The target is the chromosome partition protein Smc from Planctomycetia, or a portion of it. Its binding site is an extended, almost wholly helical surface on which nonpolar side chains are interspersed with glutamines and acidic residues.

Target sequence: MTSTKYSISAASRITGKSRATIARHLKASKLSFELDNEGNKQIDASELMRVYGDACDFLLEERRGKGSDTQRSETSPSPNDAALDAVREQLIDQYKAQVEHLQQALEKAQDGQNRVTLLLEQKSSEPNDWQTSLDAMGKSIANQTEAQIKELRDGHDREIKQLKRALHQERSKSLWQKLIGR

The starting design is a 67-residue minibinder with two helices: QSPAERKRRRKETLLAYIKAKLILLKHINKFLKNPKKATKKDRKEAIRALRNYRKALRDHVEAQKEV

Helix 1 of the binder lies along the target from Q131 to E159, the connecting loop meets target W130, and helix 2 and the tail cover target Y95 to E121. Every structure and binding outcome described here is predicted by computation, not measured. Each mutant is made from the running best, initially the starting design, and compared with it.

Following K7H/I28Q, the target is predicted to be bound far more weakly. Binder K7 originally forms a salt bridge with target E159, while I28 sits against target L134, M137 and G138. The mutant cannot be placed reliably. Weakening a charge pair and putting an amide on a nonpolar patch could each be costly, but their effects are not separated.

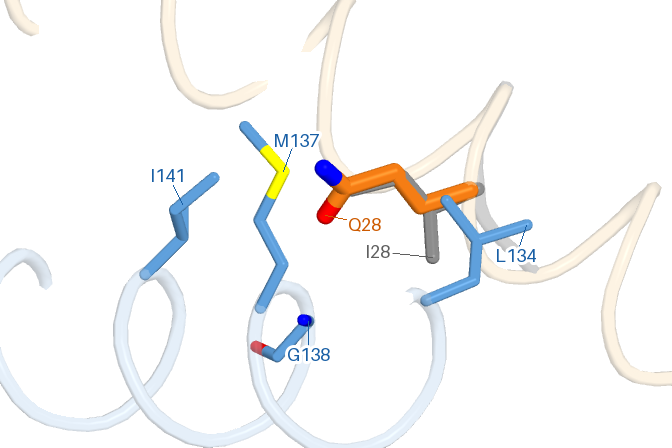
I28Q laid onto the earlier pose, with the old side chain gray, the new one orange, and target L134, M137, G138 and I141 blue. Dashes in these pictures mark polar contacts in a single prediction; the text goes by what most predictions agree on, which may be fewer bonds.

The computed outcome of K21I/L25P is a large loss of binding. Beforehand, binder K21 touches target I141 and T145 and hydrogen-bonds to Q148, and binder L25 covers target G138 and A142. No dependable model of the new complex emerges. Proline may disrupt helix 1, though a contribution from K21I cannot be excluded.

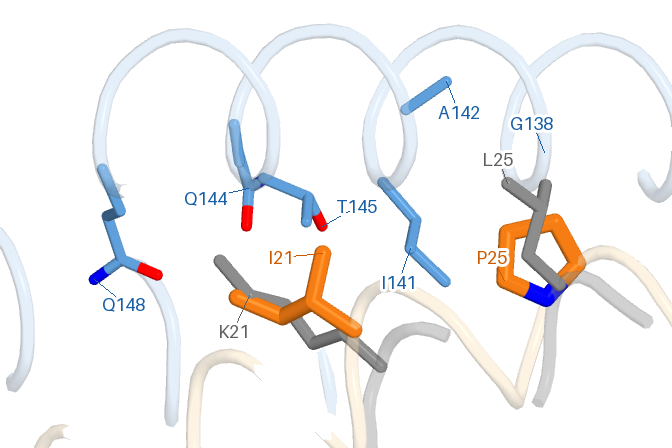
K21I/L25P laid onto the earlier pose, near target G138, I141, A142, T145 and Q148.

L57Q gives approximate parity in predicted affinity. Leucine contacts target L102 and L106; glutamine keeps L106 and hydrogen-bonds to Q113. Elsewhere, contacts are both gained and lost, and the exchanges appear to cancel. The mutation is not kept.

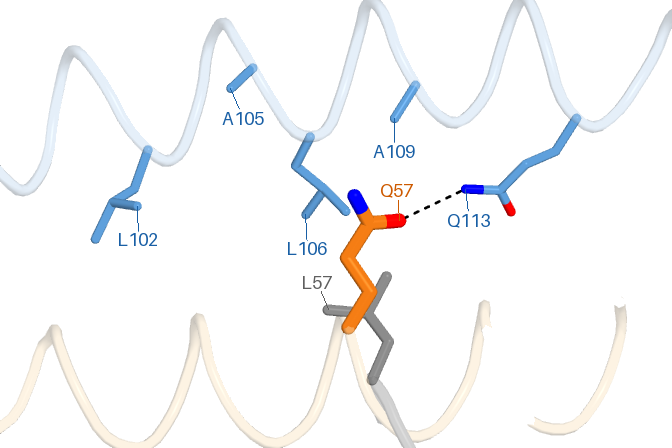
L57Q with target L102, L106, A109 and Q113.

Mutant I28V is classed as lowering predicted affinity. Valine is still nonpolar, but is one carbon smaller than the isoleucine that meets target L134, M137 and G138. Its placement is uncertain, so poorer filling of this patch is only an inference.

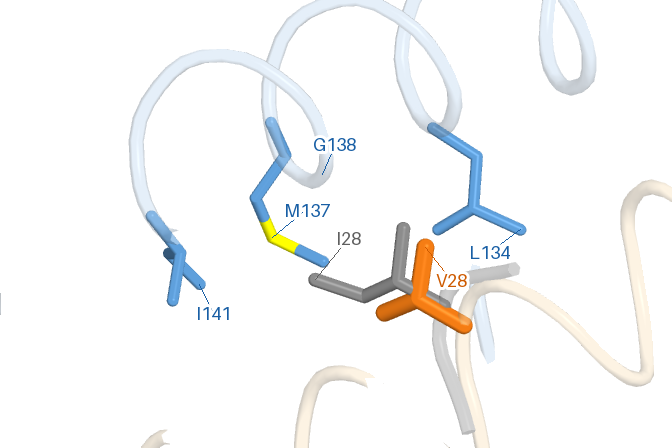
I28V with target L134, M137, G138 and I141.

Carrying I18K/R48K, the binder is expected to be greatly impaired in binding. Its I18 rests on target Q148 and I149, whereas R48 has no lasting contact. A charge at position 18 is thus the likelier cause, but the mutations come together and yield no trustworthy pose.

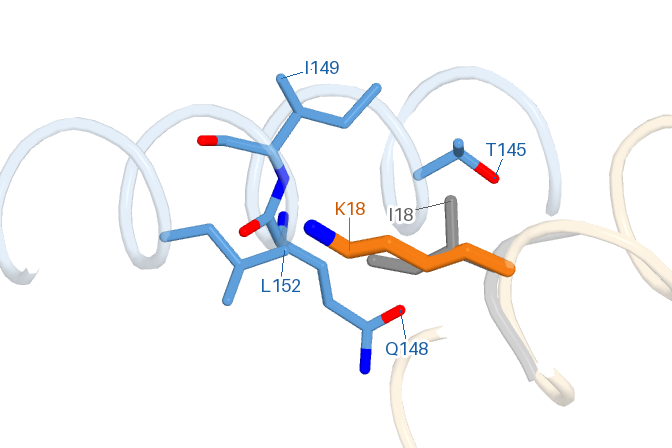
I18K laid onto the earlier pose, near target T145, Q148, I149 and L152.

Should the binder carry Q64I, its modeled affinity holds roughly steady. Glutamine hydrogen-bonds to target Q98 and touches L102; isoleucine instead lies against Q98 and V99. New packing seems to offset the lost bond, and the running best keeps Q64.

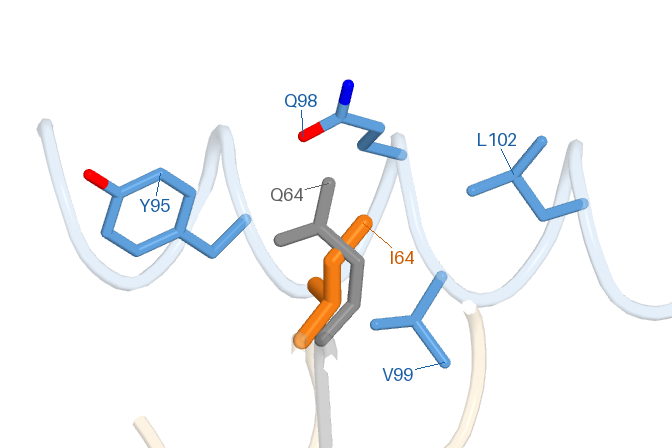
Q64I with target Y95, Q98, V99 and L102.

Following L22F, predicted binding is weaker than that of the running best. Leucine leans on target T145, and the rigid aromatic ring may be too bulky for this spot, although there is no reliable pose to confirm a clash.

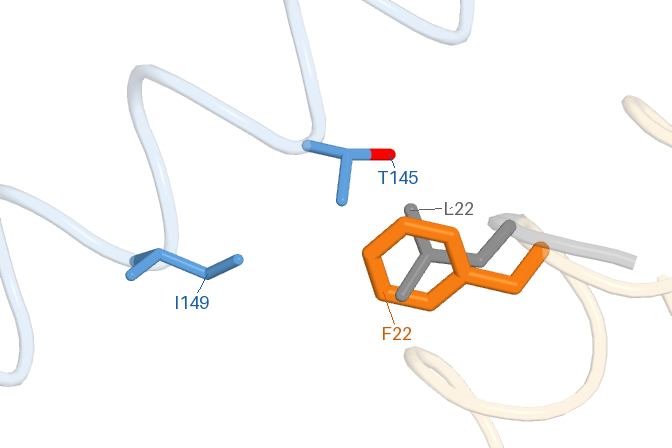
L22F with target T145 and I149.

The modeled outcome of L32S is a loss of affinity. Leucine spans target Q131, L134 and D135. The mutant's contacts are unresolved, but a short, polar serine probably cannot cover the same surface.

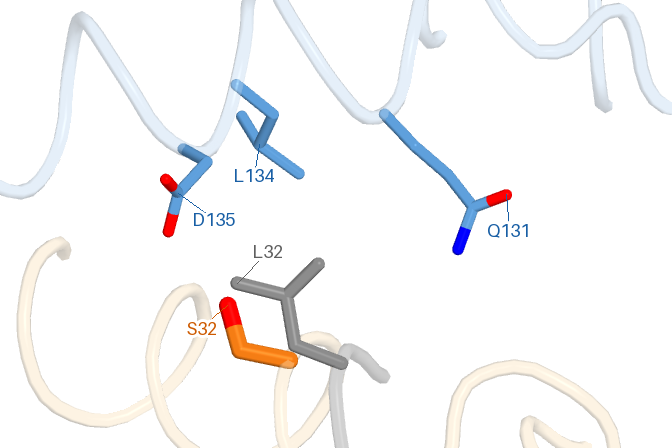
L32S with target Q131, L134 and D135.

I18A brings a drop in predicted affinity. Alanine favors a helix but lacks most of the side chain that meets target Q148 and I149. Lost packing is a reasonable explanation, though the model settles on no clear arrangement.

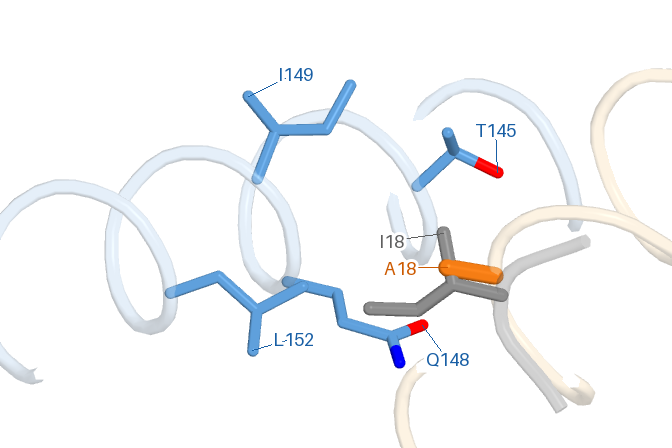
I18A with target T145, Q148, I149 and L152.

Mutant K11M is predicted to be affinity-preserving. Lysine only grazes target H156, and methionine finds no consistent partner, so little seems to be at stake in this design. The starting design remains the running best.

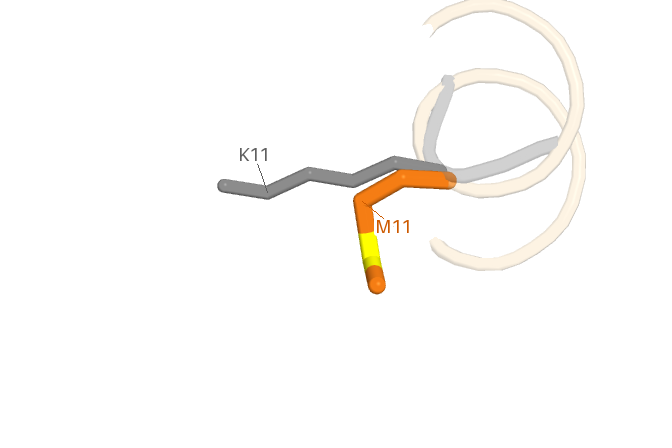
K11M, with the old binder laid onto the new pose and no target residue near enough to draw.

Carrying K21A, the binder is essentially unchanged in computed binding. Alanine retains target T145 but gives up I141 and the hydrogen bond to Q148. Binder L25 and Y53 now reach target I141, which may compensate and suggests that the long lysine is dispensable. The mutation is not carried forward.

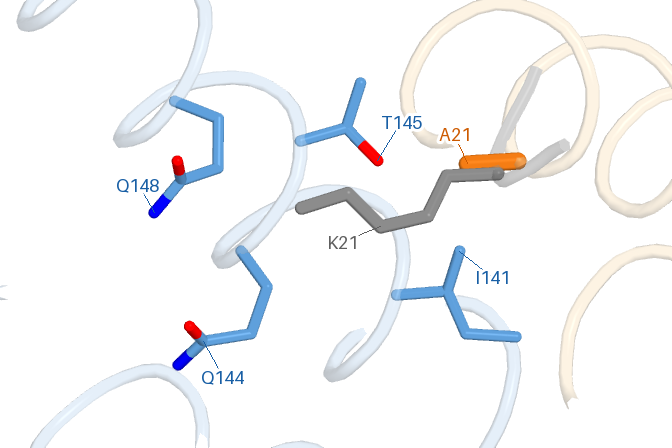
K21A with target I141, Q144, T145 and Q148.

Should the binder carry F31L/R54Q, its predicted affinity rises sharply. F31 touches only target L120, whereas L31 also reaches W130 and L134. Nearby, binder loop residues P35 and A38 gain contacts with target P127 and W130, respectively. Q54 keeps the packing and hydrogen bond that arginine makes with target Q113. The contacts suggest that leucine lets the loop end seat more closely, but neither mutation is tested alone. This mutant becomes the running best.

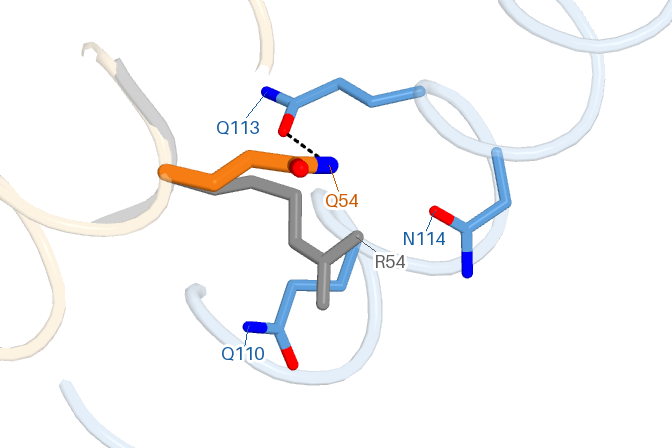
R54Q, with the old binder laid onto the new pose, near target Q110, Q113 and N114.

Following I47N, the target is expected to be bound less well. Isoleucine lies across target T117, L120 and E121. Asparagine loses E121, and binder P35 parts from target P127. A polar amide is probably a poorer cover for the surface around target L120, and I47 stays.

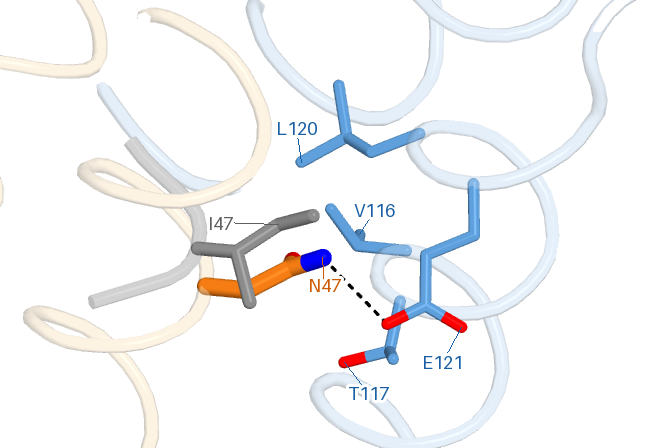
I47N with target V116, T117, L120 and E121.

The predicted outcome of L57Q, now on the F31L/R54Q background, is an improvement in binding. Glutamine preserves leucine's contact with target L106 and adds a hydrogen bond to Q110, which binder Q54 also begins to engage. The same mutation is neutral in the starting design, so its value appears to depend on context, perhaps on Q54 one helical turn away. It joins the running best.

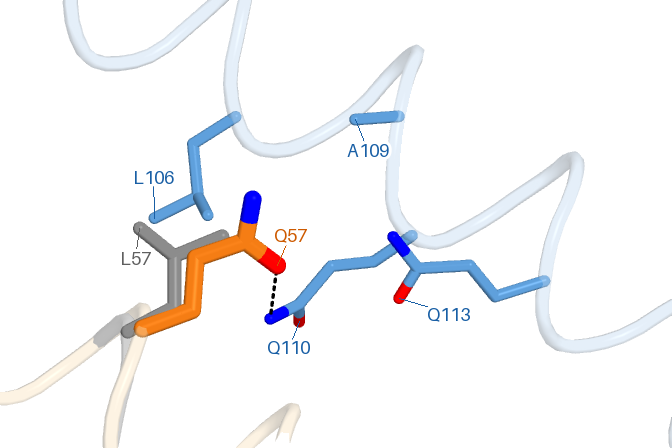
L57Q with target L106, A109, Q110 and Q113.

L32K gives a loss in computed affinity. Lysine forms a salt bridge with target D135 but abandons leucine's contacts with Q131 and L134. Taken with L32S, this suggests that position 32 needs nonpolar coverage, which a charge pair does not replace. L32 is retained.

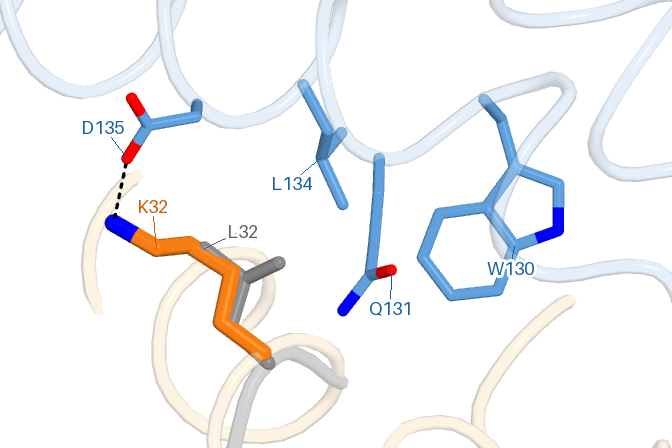
L32K with target W130, Q131, L134 and D135.

Mutant K21G is modeled as affinity-enhancing. Lysine lies on target I141 and hydrogen-bonds to Q144 and Q148, while glycine merely brushes I141 and T145. Although some contacts elsewhere disappear, binder Y17 gains target Q148, L50 gains target M137, and Q57 bonds to target Q113. Removing the side chain may let the helices settle better, despite glycine's low helix propensity. The neutral K21A has a different background, so the two do not establish a need for glycine itself. K21G is carried forward.

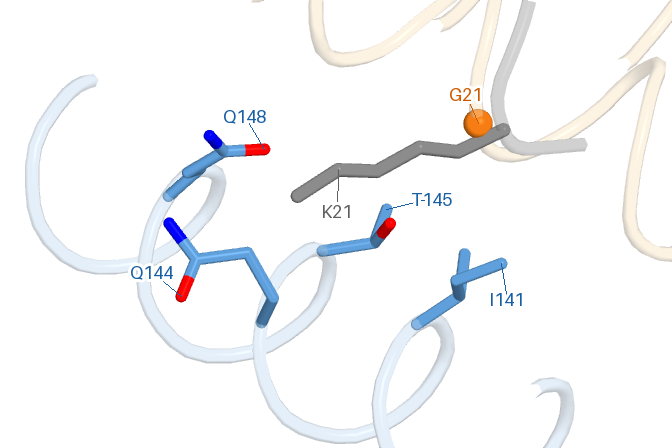
K21G with target I141, Q144, T145 and Q148.

Carrying V61Q, the binder is impaired in predicted binding. Valine contacts target L106, but glutamine has no stable partner and the binder shifts position. New contacts form along helix 1, while binder L31 loses target W130 and P35 loses target P127 and Q131. The small nonpolar contact may help hold the binder in register, and V61 stays.

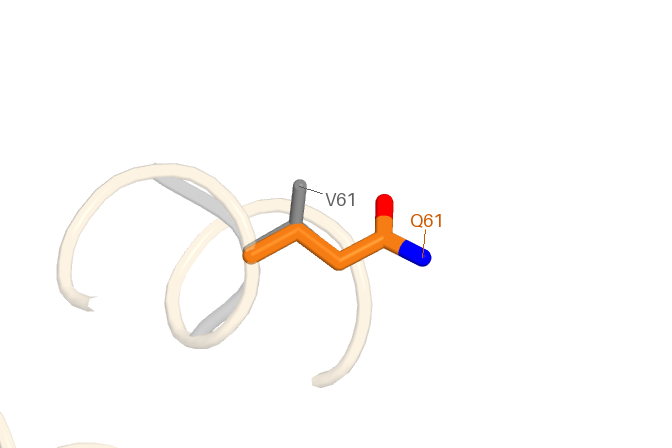
V61Q, with the old binder laid onto the new pose and no target residue within drawing range.

Should the binder carry L15K/Y17Q, its expected affinity stays about level. Lysine touches target L152 as leucine does, presumably through its hydrocarbon stem. Glutamine maintains tyrosine's contact with target Q148 and adds a hydrogen bond to it, with no evident net benefit. Neither mutation is kept.

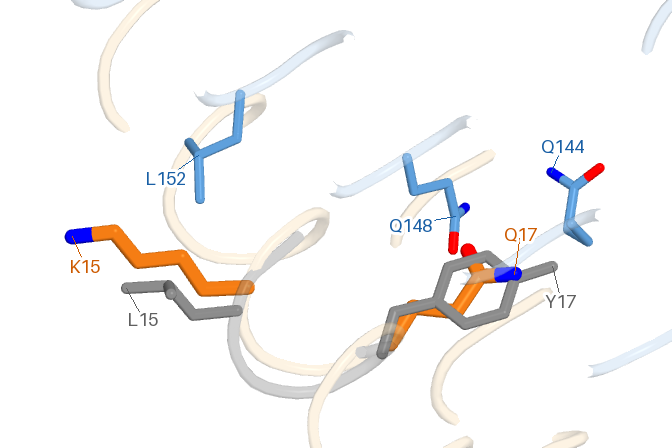
L15K/Y17Q with target Q144, Q148 and L152.

The best design overall carries K21G/F31L/R54Q/L57Q. It is predicted to bind far better than the starting design, and its interface is modeled with confidence.

Final sequence: QSPAERKRRRKETLLAYIKAGLILLKHINKLLKNPKKATKKDRKEAIRALRNYQKAQRDHVEAQKEV

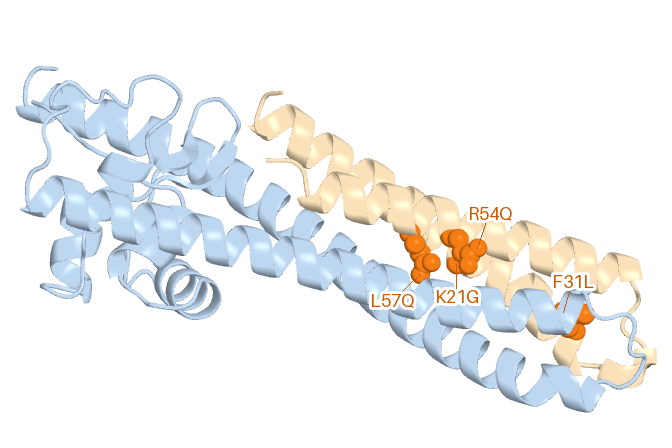
The final complex, with the target pale blue, the binder pale orange, and side chains that differ from the start as orange spheres.

For this target, the predictions favor a run of aliphatic side chains along both binder helices. On helix 1, I18 meets target Q148 and I149, L22 meets T145, L25 and I28 flank G138, and L32 covers Q131, L134 and D135. On helix 2, I47 meets target L120 and V61 meets L106. Leucine at binder position 31, beside target W130 and L134, is favored jointly with glutamine at 54. With that pair present, glutamine is also preferred at 57, where it can hydrogen-bond to target Q110 and Q113. Binder position 21 needs no long side chain, and glycine is favored in the background tested. Positions 11, 15, 17 and 64 tolerate the substitutions tried.

The predictions disfavor shrinking binder I18 or I28, enlarging L22 to phenylalanine, and placing polar side chains at 32, 47 or 61, even when one gains a salt bridge. Proline at 25, lysine at 18 and glutamine at 28 also look best avoided, although the evidence for each comes only from a double mutant.